A binder for this site on a CRISPR-associated endonuclease faced a problem of mixed chemistry. Nonpolar side chains lay among hydroxyls, charges and exposed loop backbone, and covering such a surface risks taking water from polar groups without offering them a new partner.

Target sequence: MERDGGYCIVCGRPGSPWCHYIPRSHGGLGIAENIITLCDTCHFLYDQSYLRRPFKSTIEHYLKSKYPDWDETKLIYRKGT

Starting minibinder, 75 residues: SPEAKRAKERALQQFEDARREFSSAGDEFYAAFIQDVIDAIKEKDPEELAREKDRKPIALALQVVLSRLERARRQ

A model of the two together, with the target as the first chain:
């Protein structure tokens, strides 16, 4: 993902460019507005720790800064139509 | 325990010092992120944080913040 330059948006270390803001298991879409680059440490802290909320807020702010019309409700797959 | 209280206080002081450095450098967004981390840690009792599963996230978060700070200092 060129947007992030290959670096974790939280810490600046090299990261994986396919982390979901809304997890795929919760219906999160594979679109740029739902994908960010996180290193393994930040990914763990966001995904599996009690520090999830600070990381969620920081990621949300980053995505809003990149997409003026960013809307969390549009990042979820909806069955039908 | 007194040891758990001291460990929590040491961790909070390290995050607070880092927060101040980012704020002084004008990076208020990252300073606010660190403040949110501080607040989340403050919500947990020292004994709760002394458990291995709760201690590890603090250690890792500090690595994240200090790594970011060191990179900022080189620029």
């Amino acid at each position: 993902m060129e947007r992030d330059g290959g670096y974790c948006i939280v810490c600046g270390r090299p990261g994986s460019p396919w982390c979901h803001y809304i997890p795929r298991s919760h219906g999160g879409l594979g679109i740029a507005e739902n994908i960010i680059t996180l290193c393994d440490t930040c990914h763990f802290l966001y995904d599996q720790s009690y520090l999830r909320r600070p990381f969620k807020s920081t990621i949300e702010h980053y995505l809003k800064s990149k997409y003026p019309d960013w809307d969390e409700t549009k990042l979820i797959y909806r069955k039908g139509t | 325990s007194p040891e758990a209280k001291r460990a929590k206080e040491r961790a909070l002081q390290q995050f607070e010092d880092a927060r101040r450095e980012f704020s002084s450098a004008g990076d208020e967004f990252y300073a606010a992120f660190i403040q949110d981390v501080i607040d989340a840690i403050k919500e947990k009792d020292p004994e709760e944080l002394a458990r291995e599963k709760d201690r590890k996230p603090i250690a890792l978060a500090l690595q994240v913040v200090l790594s970011r700070l060191e990179r900022a200092r080189r620029q």

All structures here were computed, so every effect on binding is a prediction, not a measurement.

The first step combined I41L, K44T and R68N, and predicted affinity fell. On binder helix 4, Arg68 had hydrogen-bonded to the backbone of target Val10, a bond the shorter Asn68 did not make. Binder Tyr30 also lost its bond to that backbone, and Thr44 only grazed target Tyr50, against which lysine had rested. Any of these losses could have mattered.

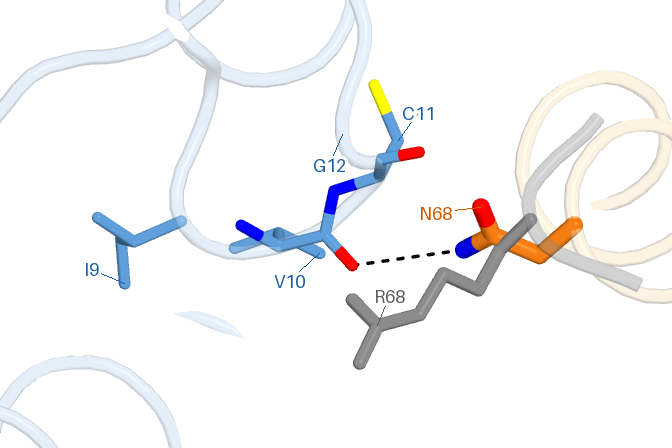
R68N beside target Val10 and Cys11, with the old side chain gray, the new one orange and target residues blue. In every panel, a dashed line is a polar contact in that particular model; the text counts only contacts that most of the models share.

Made on the starting design again, F33T, D54L and P57Y lowered predicted affinity. Phe33, on binder helix 2, had covered target Val10, Pro54, Phe55 and Thr58. Threonine hydrogen-bonded to the last of these but gave up Val10 and Phe55. Loop residue Leu54 lost a backbone bond to target Tyr50, and a new bond from Tyr57 to the backbone of target Gln48 apparently did not compensate.

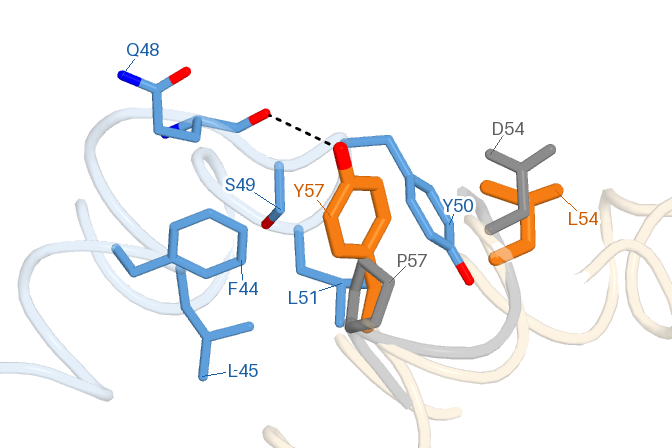
P57Y and D54L near target Phe44, Gln48, Ser49 and Tyr50.

With D36W and P57K, predicted affinity fell sharply. Both larger side chains reached more of the target, Trp36 adding its Ser57 and Thr58, and Lys57 its Phe44, Leu45 and Gln48 backbone. Placing a charge against nonpolar groups may have been costly, as may removing a proline suited to the start of helix 4.

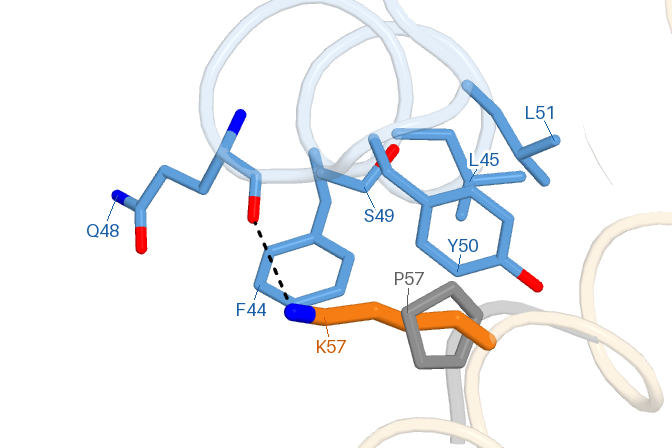
P57K among target Phe44, Leu45, Gln48 and Tyr50.

The single swap I41T raised predicted affinity. Isoleucine on helix 2 had scarcely reached target Leu51, whereas threonine lay against target Tyr50 and hydrogen-bonded to it. A small hydroxyl-bearing side chain probably suited the partly polar tyrosine, even though binder Asp54 lost its own bond there. This became the best design so far.

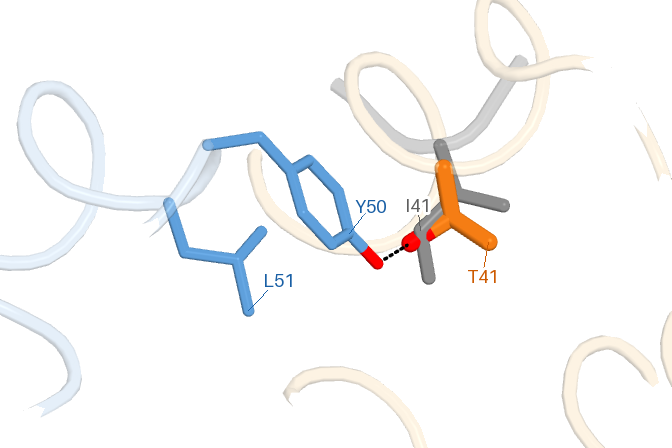
I41T beside target Tyr50 and Leu51.

When F33L was added, predicted affinity dropped. Leucine still met target Pro54, Phe55 and Thr58 but fell short of Val10, and binder Tyr30 lost its bond to that residue. Spanning this patch seemed to require the breadth of a ring, and Phe33 stayed.

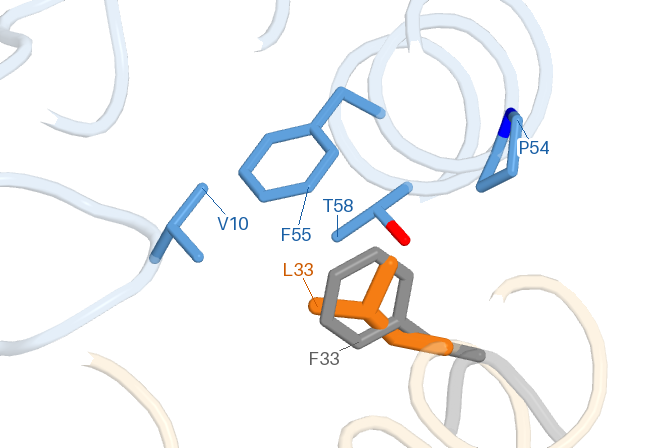
F33L against target Val10, Pro54, Phe55 and Thr58.

The next step brought Y30M, I58T and A61M, and predicted affinity rose. On helix 4, Ala61 had only brushed target Leu45 and Leu51, while methionine settled against both and reached Phe55. Binder Thr58 gained a hydrogen bond to target Tyr50, although Met30 gave up the bond to target Val10. Better nonpolar filling and the new polar pairing were both plausible causes, and all three swaps were carried forward.

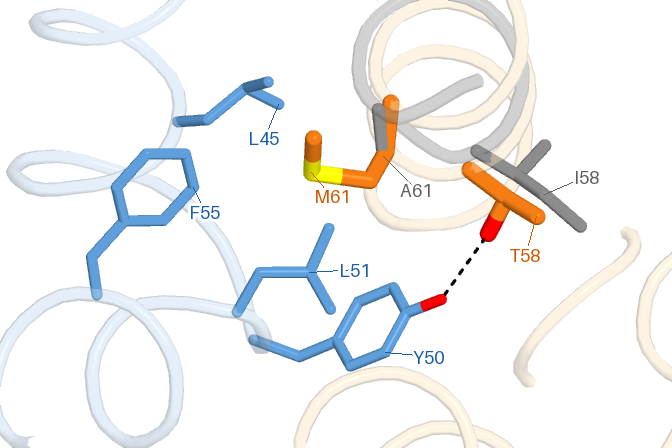
A61M and I58T with target Leu45, Tyr50, Leu51 and Phe55.

K56R left predicted affinity essentially unchanged. Neither lysine nor arginine at this loop position held a lasting contact with the target, and the swap was not kept.

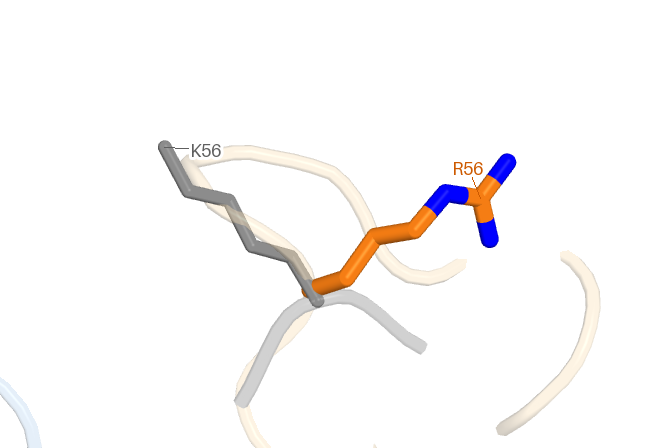
K56R, with no target residue close enough to be drawn.

Pairing K56R with R68K produced a rise in predicted affinity. Since K56R alone had done little, the gain probably came from Lys68 or from the combination. Lysine preserved the bond to the target Val10 backbone and the contact with Cys11, and binder Met30 now leaned on Val10, but the contacts gave no clear explanation. Both swaps entered the best design so far.

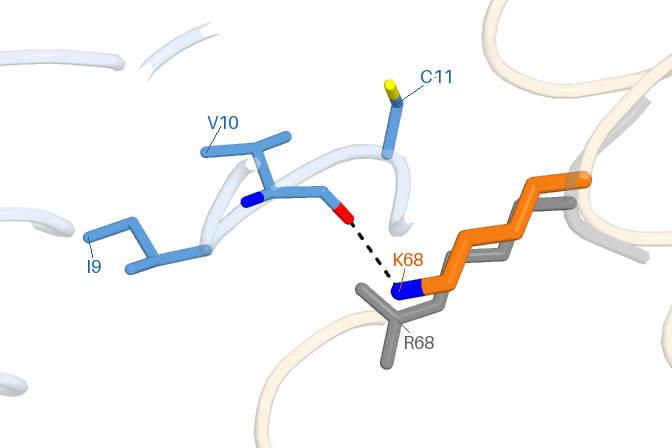
R68K beside target Ile9, Val10 and Cys11.

After M61I and K68F, predicted affinity fell. Ile61 touched the same target residues as methionine had, but the Phe68 side chain could not hydrogen-bond to the backbone of target Val10. That loss was the likelier cause, although a poorer fit of the branched isoleucine could not be excluded.

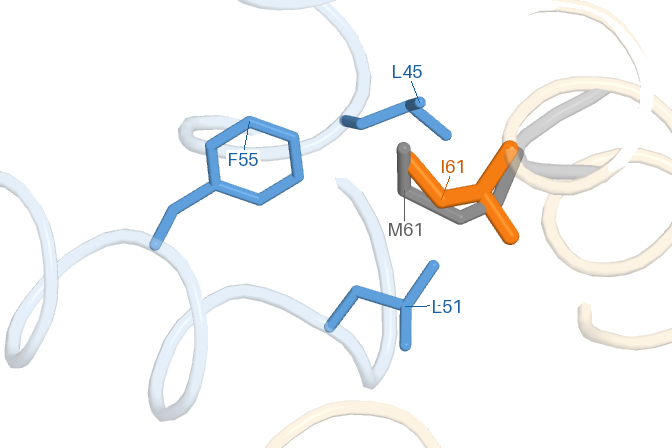
M61I against target Leu45, Leu51 and Phe55.

R55V made no appreciable difference to predicted affinity. Arginine in the binder loop had lain against target Phe44, and valine found no stable partner, suggesting that this contact was dispensable. Arg55 remained.

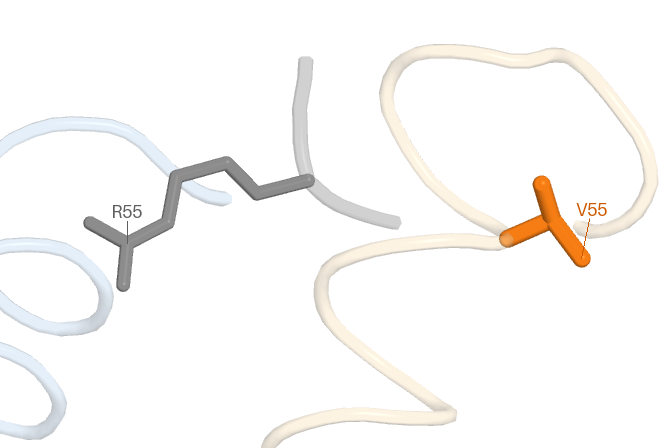
R55V, with the old binder laid onto the new pose and no target residue near enough to be drawn.

K53P, R55L and P57A came next, and predicted affinity held level. Loop residues Pro53 and Leu55 had no persistent target contact, while Ala57 traded target Ser49 for Tyr50. Proline therefore seemed inessential at binder position 57, but none of these swaps was retained.

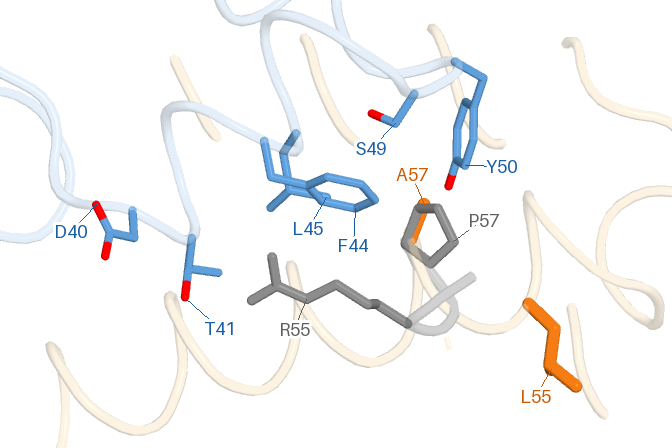
P57A and R55L near target Phe44, Ser49 and Tyr50.

M61F together with R71F brought a steep fall in predicted affinity. Phe61 met the same nonpolar cluster as methionine, though a rigid ring may have fitted it less well. Farther along helix 4, Arg71 had bonded to the backbone of target Cys11 despite the like charge of target Arg13 nearby, and Phe71 engaged neither. Either swap could have been responsible.

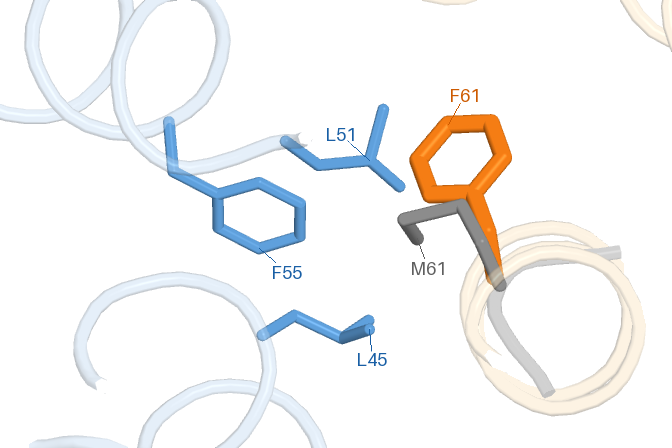
M61F against target Leu45, Leu51 and Phe55.

With F33Y and D36N, predicted affinity dropped far below that of the best design so far. Both positions kept their target neighbours, although binder Met30 and Val37 lost touch with target Val10 and Pro54, respectively. Burying the tyrosine hydroxyl in a largely nonpolar patch may have carried a penalty, but its effect could not be separated from the loss of charge at position 36.

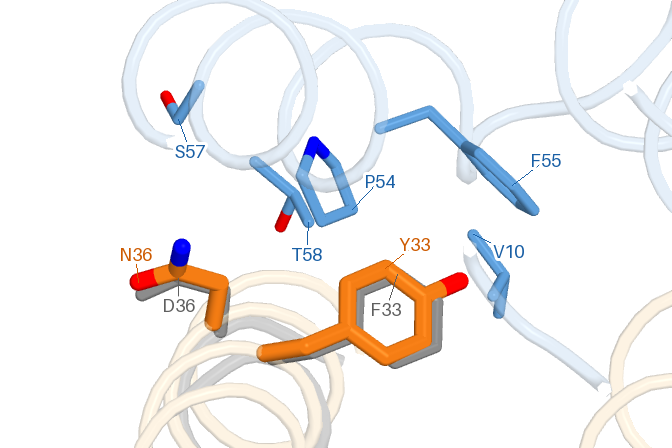
F33Y and D36N near target Val10, Pro54, Phe55 and Thr58.

A step combining F29R, T58V and K68R lowered predicted affinity. On helix 2, Phe29 had rested against target Thr58, His61 and Tyr62, of which arginine kept only His61, albeit with a hydrogen bond. Binder Val58, similar to threonine in shape but lacking its hydroxyl, lost the bond to target Tyr50. Arg68 kept the contacts of lysine but reversed an earlier swap, so all three may have contributed.

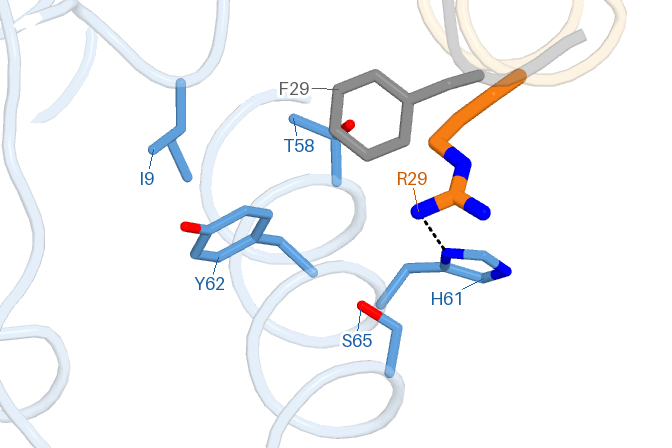
F29R beside target Thr58, His61 and Tyr62.

D36M and E52S hardly moved predicted affinity. Met36 extended beyond target Pro54 to target Ser57 and Thr58, while loop residue Ser52 lost a marginal contact with target Tyr50. The wider coverage brought no evident net benefit, and the pair was set aside.

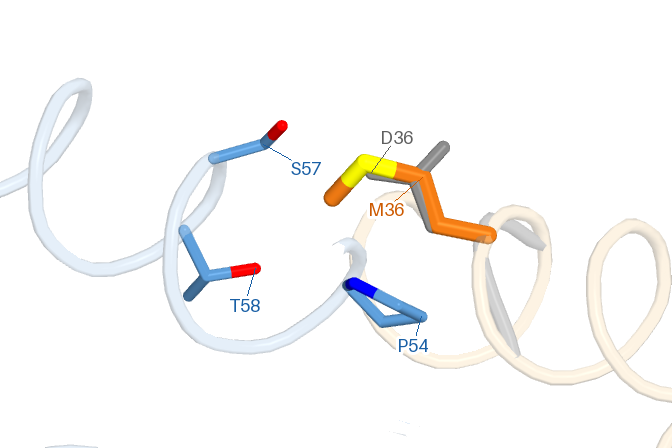
D36M near target Pro54, Ser57 and Thr58.

After V37L, predicted affinity stayed about where it was. Valine on helix 2 had touched target Leu51 and Pro54, and the longer leucine kept only Pro54. The position appeared to tolerate either aliphatic side chain, and valine was retained.

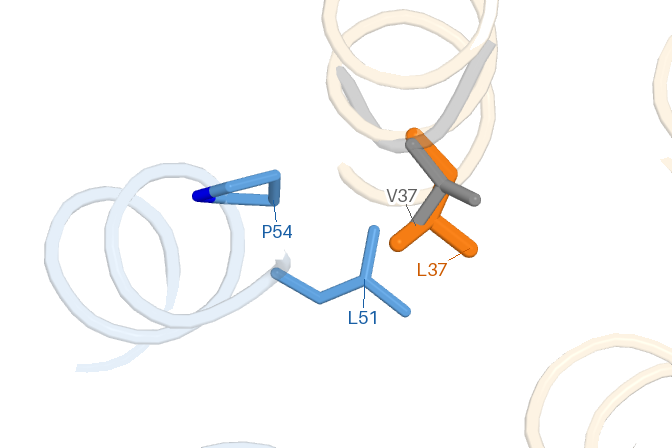
V37L beside target Leu51 and Pro54.

The best design overall came from the eighth step and carried Y30M, I41T, K56R, I58T, A61M and R68K. Its predicted affinity was far above that of the start, and its interface was modelled with confidence.

Final sequence: SPEAKRAKERALQQFEDARREFSSAGDEFMAAFIQDVIDATKEKDPEELAREKDRRPTALMLQVVLSKLERARRQ

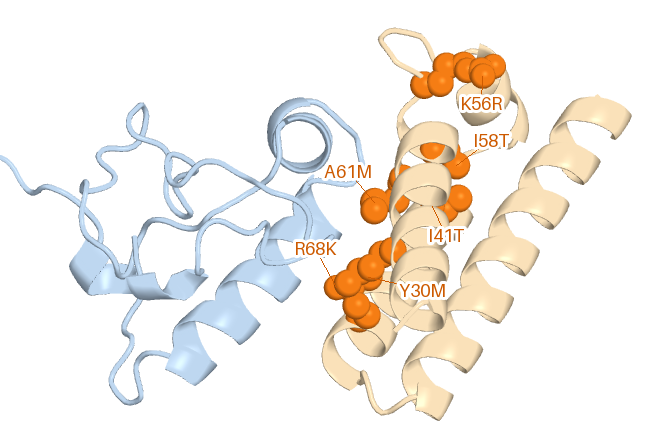
The final complex, with the target pale blue, the binder pale orange and side chains that differ from the start as orange spheres.

The predictions favored nonpolar side chains over the target's nonpolar patches: binder Phe33 across target Val10, Pro54 and Phe55, binder Phe29 against target His61 and Tyr62, and a flexible Met61 among target Leu45, Leu51 and Phe55. Binder Leu60 and Val64 extended this surface but were never varied. At polar sites they favored hydrogen-bonding partners, with binder Thr41 and Thr58 meeting target Tyr50, and binder Lys68 and Arg71 reaching the backbone of target Val10 and Cys11. Only Phe33 and Thr41 were supported by single swaps.

Changes at binder loop positions 52, 53, 55 and 56 appeared to matter little. The changes to avoid, mostly inferred from combined swaps, were a smaller or more polar residue at binder position 33, a positive charge at 29 or 57, a ring at 61, and the loss of hydrogen bonding at 58, 68 or 71.